# Substitutions in a minibinder against LolD

The target was a putative bacterial LolD, the ATP-binding subunit of the ABC transporter that releases lipoproteins from the inner membrane.

Target sequence: MSFGIEADRIFKSFGEPPQVVLQDVSLNIKEGNFVALTGKSGSGKSTLLYIVSGLDNPTSGDVKLSGKSLQQMDSKELHALRNLSIGFVFQFHYLLPELTGLENITMPARKTGTHKQVEDYALHLMESFGVSHCKDKFPSQMSGGEGQRVAIARALVQKPKFLFADEPTGNLDTTNGDKVMEIFRRINKEDGTTILFVTHDPDYAAIAEQRIHMIDGKIAEIS

Starting binder, 65 residues: ETLEELLIYFFKTVFYIFFPEEEEDEELIEWRDEAAELISALEENFSQELVKKLMKNLVKTITKT

Computed backbone of the complex, before any changes:
């Protein structure tokens, strides 16, 4: 039994009339694994990512993170899980334009009143990711690659057990994309963080320990 | 998967951070209810007007805490 990420018979439809996107998807990802989710546009890979990360609900089926069903958690428990145990990196950095780099990174800790307590760790992440110079910059003053690395630091500031990423290099040139993927490799290797990321890039997918390939809303291959 | 869908998921992420179900501050309760309605409206019919309203709500909530 895996205690990382478990999906059991996930179905997902959208809209009226319903458009089926996921059909009977099951997977298990062990704690500490580094896994790529691949497939063509429309394969359902991003939809599956949002469902297993708790950002969307399946139409039917169950998701467990660390052995706990997301569908059976009460609202307080699910909120704590999303805030403390899950980091998410989007294709675009989505930094809040009215906050500096450091303020963006400590933002998730504000709800628990710990944003001052995590400042030293946030600065450590910025140094480790080569973005210390963005500490007092607003997002409009950053390159896309700098903004993305600041967003990754934001996702990690509370030391989550899980990191989910949707095309984290998709808006970056090769140099910055390689930096992002090396950060992921290092976090997985050194901290044991479970990482699941969506990519269309076969070279980045090859870095992962496992690749889950999707076709037309179903898992087609695991390699 | 569209840019609009990605932005909505980002807003949901921020919402989940700052708007727990149990809240005692009456002003924050009002802003939570407003944010929830704006996210639902965006899911039904995306518009830049709703994005601006939701961003203002989230920023003021974040800076209050």
């Amino acid at each position: 039994m895996s205690f990382g990420i478990e999906a059991d018979r996930i179905f997902k439809s959208f809209g009226e009339p319903p458009q089926v996107v996921l059909q009977d998807v099951s997977l298990n990802i062990k704690e500490g694994n580094f896994v790529a989710l691949t497939g063509k546009s429309g394969s359902g890979k991003s939809t599956l990512l949002y469902i297993v990360s708790g950002l969307d609900n399946p139409t039917s089926g169950d998701v467990k993170l660390s052995g706990k069903s997301l569908q059976q958690m009460d609202s307080k428990e699910l909120h704590a899980l999303r805030n403390l145990s899950i980091g998410f990196v989007f294709q675009f950095h989505y930094l809040l334009p009215e906050l500096t780099g450091l303020e963006n990174i400590t933002m998730p800790a504000r709800k628990t009143g710990t944003h001052k307590q995590v400042e030293d760790y946030a600065l450590h992440l910025m140094e480790s990711f080569g973005v210390s110079h963005c500490k007092d910059k607003f997002p409009s003053q950053m390159s896309g690659g700098e903004g993305q690395r600041v967003a990754i630091a934001r996702a990690l500031v509370q030391k989550p057990k899980f990191l989910f990423a949707d095309e984290p290099t998709g808006n970056l040139d090769t140099t910055n994309g390689d930096k992002v993927m090396e950060i992921f490799r290092r976090i997985n290797k050194e901290d044991g963080t479970t990482i699941l990321f969506v990519t269309h890039d076969p070279d980045y997918a090859a870095i992962a320990e496992q690749r889950i390939h999707m076709i037309d809303g179903k898992i087609a291959e695991i390699s | 998967e569209t840019l609009e869908e990605l932005l909505i998921y980002f807003f949901k992420t921020v919402f989940y951070i700052f708007f727990p179900e149990e809240e005692e501050d009456e002003e924050l309760i009002e802003w939570r209810d407003e944010a929830a309605e704006l996210i639902s409206a965006l899911e039904e019919n995306f518009s830049q007007e709703l994005v601006k309203k939701l961003m203002k709500n989230l920023v003021k909530t974040i800076t209050k805490t």

The site on the target had a nonpolar middle, including Leu55, Phe90, Tyr94, Leu96 and Met107, bordered by polar and charged residues. The binder laid helix 1 across it, with further contacts from helix 3 and the loops. All structures and binding outcomes here were a model's predictions, not measurements. Each trial was built on the best design so far, called the reference, and compared with it.

## Trial 1: E1R, F10W

In the starting binder, Glu1 lay against target Ser46, and Phe10 in helix 1 sat among target Phe90, Tyr94 and Leu96. The variant scored below the reference and was dropped. Its placement was too uncertain to assign contacts. Tryptophan may have been too bulky for that patch, but the charge reversal at position 1 could also have contributed.

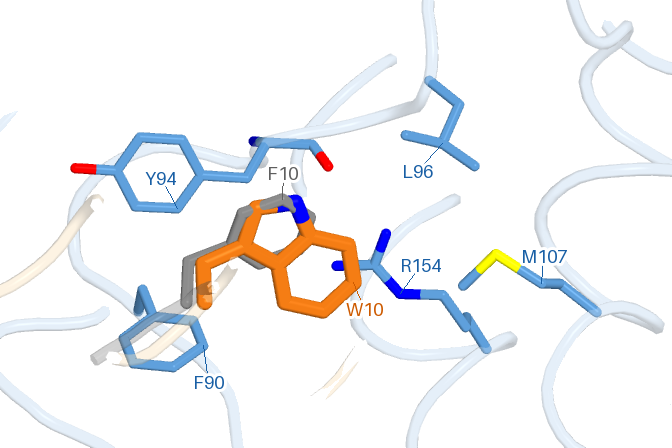
F10W beside target Phe90, Tyr94 and Leu96, with the old side chain gray, the new one orange and target residues blue. The close-ups each come from a single predicted structure, whose polar contacts are dashed; only those that persist from model to model count as bonds in the text.

## Trial 2: M55L, I62W

Both substitutions fell in helix 3, where Met55 grazed target Leu96 and Ile62 rested on target Met107. This pair scored far below the reference, with no reliable pose, and was discarded. Crowding by the large indole ring was a plausible cause, though its effect was not separated from that of M55L.

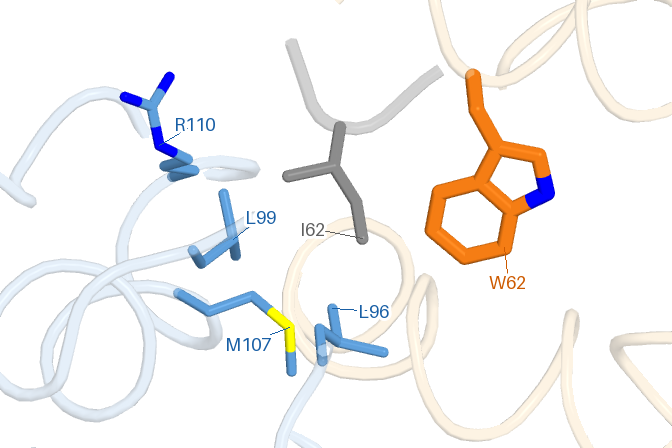
I62W, overlaid on the earlier design's pose, near target Leu99, Met107 and Arg110.

## Trial 3: E1D, F10V, E23Y, I62T

Binder Glu1, Phe10 and Ile62 touched the target at Ser46, the Phe90 patch and Met107, respectively, while Glu23 formed a salt bridge with target Lys111. Scoring far below the reference, the variant was set aside. It could not be placed with confidence. Valine and threonine offered less nonpolar surface and tyrosine removed a charge, so several losses may have added up.

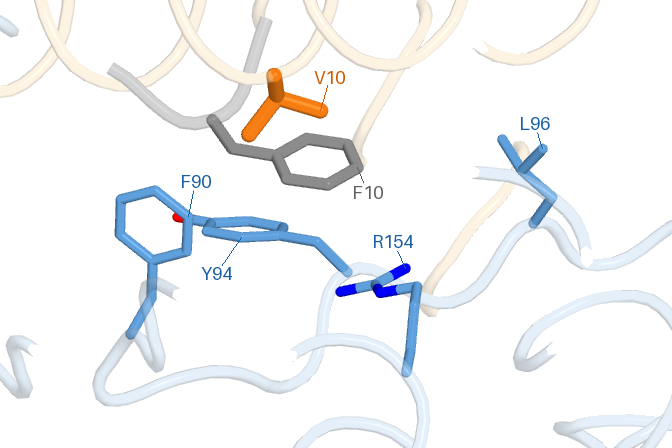
F10V with target Phe90, Tyr94, Leu96 and Arg154.

## Trial 4: Y9L

Tyr9 in helix 1 lay against target Tyr50, Leu55, Asp56 and Phe90, and hydrogen-bonded to Asp56. Leucine scored below the reference, so tyrosine stayed. Leu9 still reached Tyr50 and Phe90 but lost Leu55 and Asp56. Elsewhere, binder Tyr16, Ile17 and Phe18 lost some packing, while Met55 settled onto target Leu96 and Pro97. The position seemed to favor a ring long enough to span the nonpolar surface and deliver a hydroxyl to the aspartate.

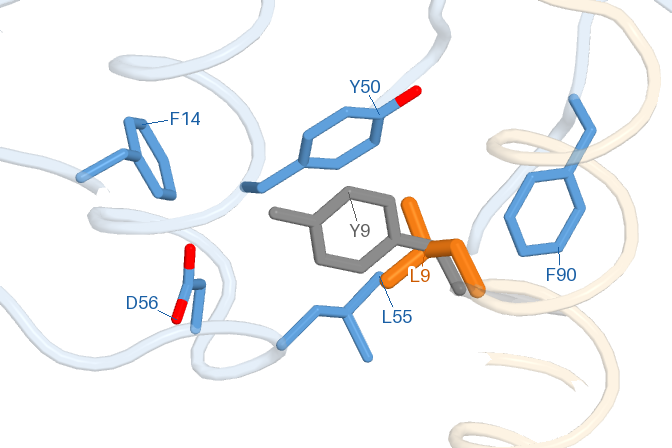
Y9L among target Tyr50, Leu55, Asp56 and Phe90.

## Trial 5: T65F

Thr65, at the binder's C terminus, only brushed target Arg110. With phenylalanine there, the design scored far above the reference and replaced it. The ring lay against target Arg110 and Lys111. Binder Phe18 also gained a backbone hydrogen bond to Lys111, and Met55 gained contact with target Leu96. Arginine and lysine carry long hydrocarbon stems beneath their charges, which probably gave the ring a surface that threonine was too short to use.

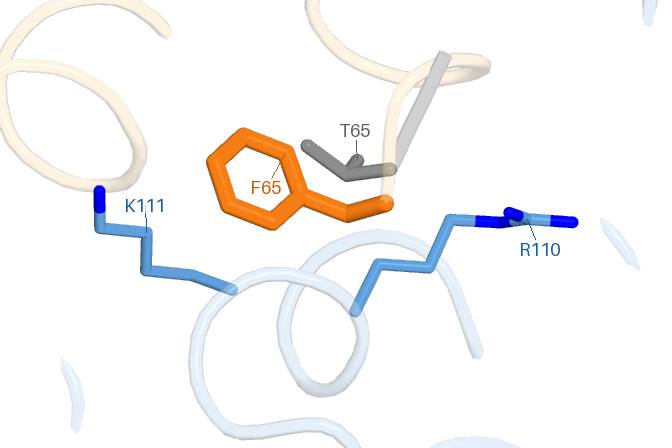
T65F next to target Arg110 and Lys111.

## Trial 6: T13M, T63R

Thr13 in helix 1 contacted target Leu55 and Phe90, while Thr63 in helix 3 scarcely reached target Arg110. Together the substitutions scored above the reference, and both were carried forward. Met13 kept the same partners, whereas Arg63 formed a salt bridge with target Glu98 and a hydrogen bond to its backbone. Better nonpolar filling, the new charge pair or both could have accounted for the gain.

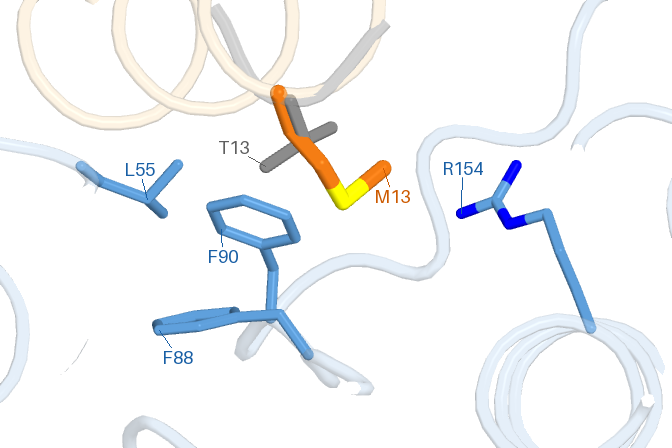
T13M with target Leu55, Phe88 and Phe90.

## Trial 7: I17S, P20T, V59S, I62D

Binder Ile17 touched target Pro108 and made a backbone hydrogen bond to His79, and Pro20 leaned on target His79 and Lys111. In helix 3, Val59 met target Glu98 and Ile62 met Met107. The result scored far below the reference and was not kept. No dependable pose emerged. Making these nonpolar side chains polar likely cost packing, though the loss could not be assigned to any one of them.

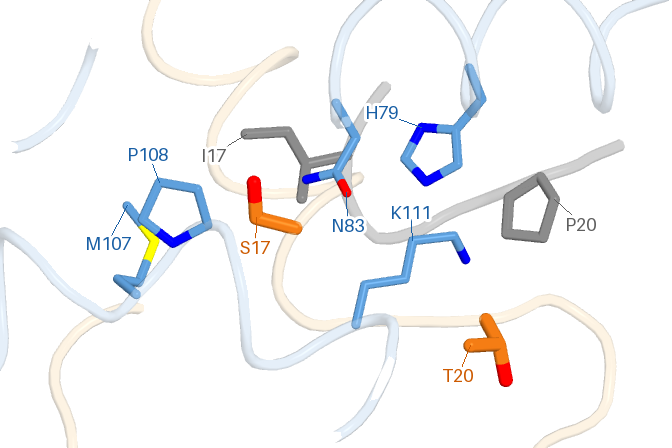
I17S and P20T near target His79, Pro108 and Lys111.

## Trial 8: E1M, L3E

In the reference, Glu1 touched target Ser46 and Tyr50 and hydrogen-bonded to Thr47, while Leu3 rested on target Phe92. The variant scored about level with the reference, which stood. Met1 kept the packing without the hydrogen bond, Glu3 still met Phe92, and binder Leu6 picked up target Tyr50. This end of the binder appeared tolerant of changes in polarity.

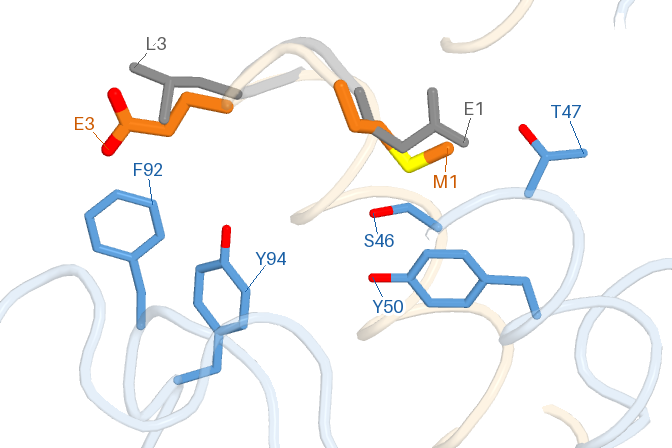
E1M and L3E with target Ser46, Thr47, Tyr50 and Phe92.

## Trial 9: F10L, F18E

Binder Phe10 occupied the target's Phe90 patch. Further along helix 1, Phe18 covered target Met107, Arg110 and Lys111. Replacing both rings gave a design that scored far below the reference and was dropped. Its contacts could not be established. Glutamate might have paired with the nearby basic residues, but any such benefit apparently failed to offset the loss of aromatic surface.

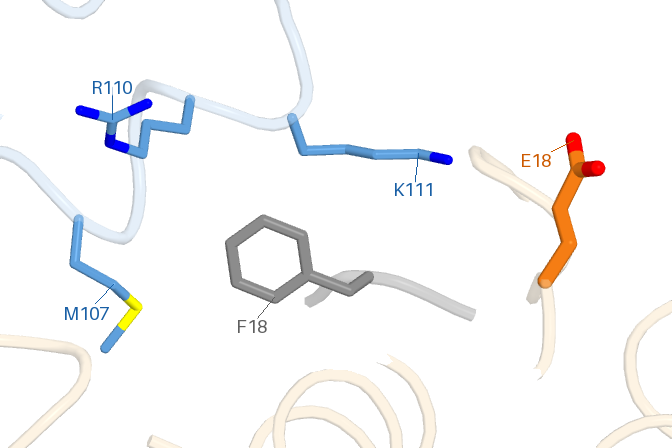
F18E, superimposed on the earlier design's pose, beside target Met107, Arg110 and Lys111.

## Trial 10: F10M, Y16M, F18L, E22F

Binder Phe10 and Phe18 had the partners just described. Tyr16 lay on target Leu55 and Arg82, with a backbone hydrogen bond to His79, and loop residue Glu22 skimmed target Ser75 and Lys76. The combination scored far below the reference, lacked a trustworthy pose and was discarded. Methionine and leucine remained hydrophobic, which suggested that ring size and shape mattered, although E22F clouded that reading.

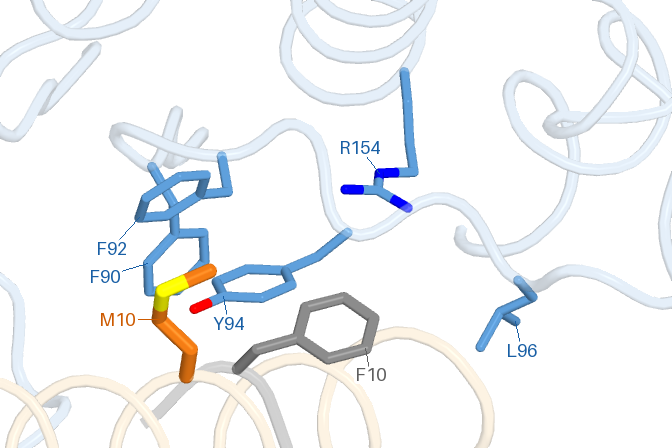
F10M, laid onto the earlier design's pose, among target Phe90, Tyr94 and Leu96.

## Trial 11: E1M

This time binder Glu1, which met target Ser46, Thr47 and Tyr50, was changed alone. The design scored about the same as the reference and was not adopted. Met1 touched only Tyr50, which binder Leu6 now also reached. Added nonpolar contact may have balanced the lost hydrogen bond to Thr47.

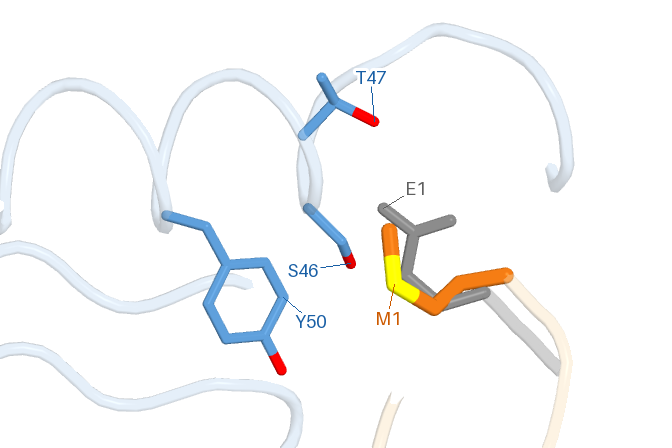
E1M beside target Ser46, Thr47 and Tyr50.

## Trial 12: L6R

Leu6 in helix 1 sat against target Phe92 and Tyr94. Arginine scored on a par with the reference, leaving it unchanged. Arg6 retained Tyr94, hydrogen-bonded to target Gln91 and formed a salt bridge with Asp166, but neither it nor binder Leu3 now packed against Phe92. The polar gains seemed roughly to cancel the lost packing.

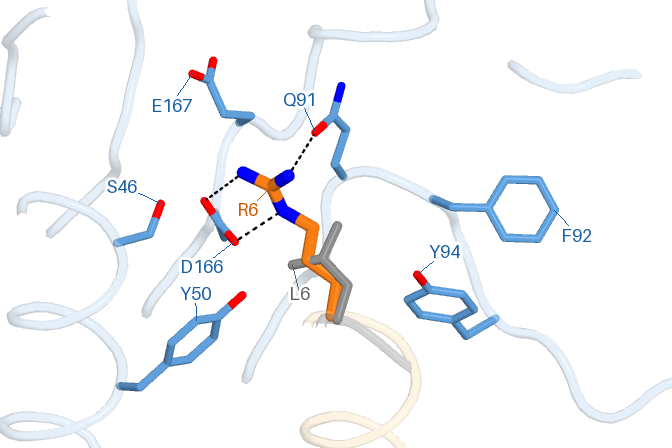
L6R with target Gln91, Phe92, Tyr94 and Asp166.

## Trial 13: E1M, L3E, L6R, M55I

Binder Glu1 met target Ser46, Thr47 and Tyr50, Leu3 and Leu6 shared target Phe92, and Met55 covered target Leu96 and Pro97. This set scored above the reference and became the new one.

Arg6 now formed salt bridges with target Asp166 and Glu167 and hydrogen bonds to Ser46 and Gln91. Glu3 made a backbone hydrogen bond to target Tyr94, Met1 lay on Ser46 and Tyr50, and Ile55 kept only Pro97. The first three substitutions had made little difference in earlier trials, so they may have cooperated to seat the arginine by the acidic pair. M55I was never tried alone and could also have contributed.

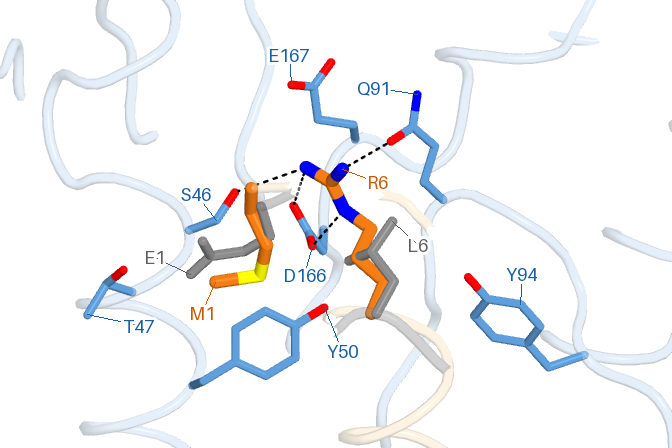
L6R and E1M near target Ser46, Tyr50, Gln91, Asp166 and Glu167.

## Trial 14: V14K, I62E

Val14 in helix 1 lightly touched target Met107, and Ile62 in helix 3 pressed against the same residue. The charged pair scored far below the reference and was rejected. With no credible pose to inspect, the likeliest explanation was the cost of placing charges beside a nonpolar methionine.

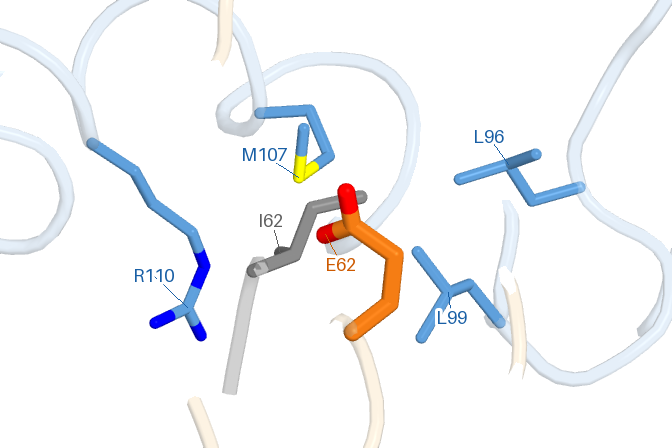
I62E with target Leu96, Leu99, Met107 and Arg110.

## Trial 15: Y16F, E22D

Binder Tyr16 contacted target Leu55, Arg82 and His79, while Glu22 just reached target Ser75. The variant scored roughly even with the reference, which was retained. Phe16 held Leu55 and Arg82 without the backbone hydrogen bond to His79, and Asp22 stayed peripheral. The ring therefore seemed more important than its hydroxyl.

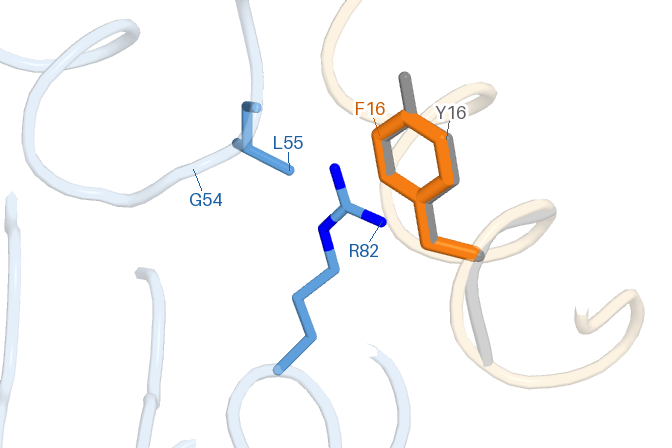
Y16F beside target Gly54, Leu55 and Arg82.

## The resulting design and the target's preferences

The best design came from trial 13 and scored far above the start, with a confidently predicted interface. It carried E1M, L3E, L6R, T13M, M55I, T63R and T65F.

Final sequence: MTEEERLIYFFKMVFYIFFPEEEEDEELIEWRDEAAELISALEENFSQELVKKLIKNLVKTIRKF

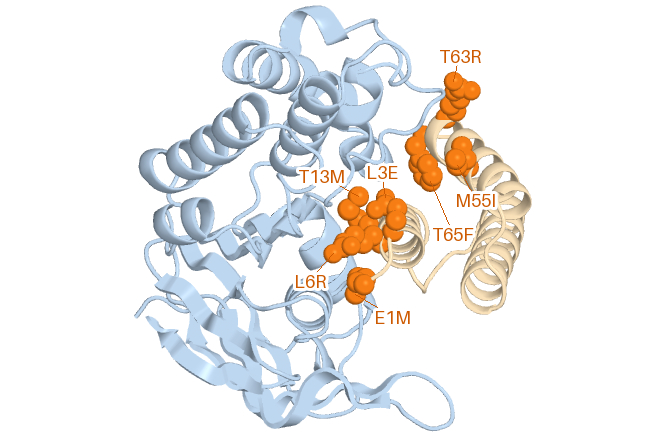
The whole final complex, with the target pale blue, the binder pale orange and side chains that differ from the start as orange spheres.

The predictions favored an aromatic and nonpolar face on helix 1: Tyr9 reaching target Asp56, Phe10 on the Phe90 patch, either ring at position 16, Ile17 on Pro108 and Phe18 by Met107. Binder Ile62 extended that face, and Phe65, against target Arg110 and Lys111, gave the clearest single gain in predicted binding. Arginines directed at the target's acidic residues, from position 6 to Asp166 and Glu167 and from position 63 to Glu98, were favored within combinations, as was binder Met13.

The predictions disfavored leucine at position 9 and sets of substitutions that stripped rings from helix 1 or put polar side chains near target Met107. Every variant that altered binder Phe10 or Ile62 scored below its reference, so both looked worth preserving, although neither was changed alone.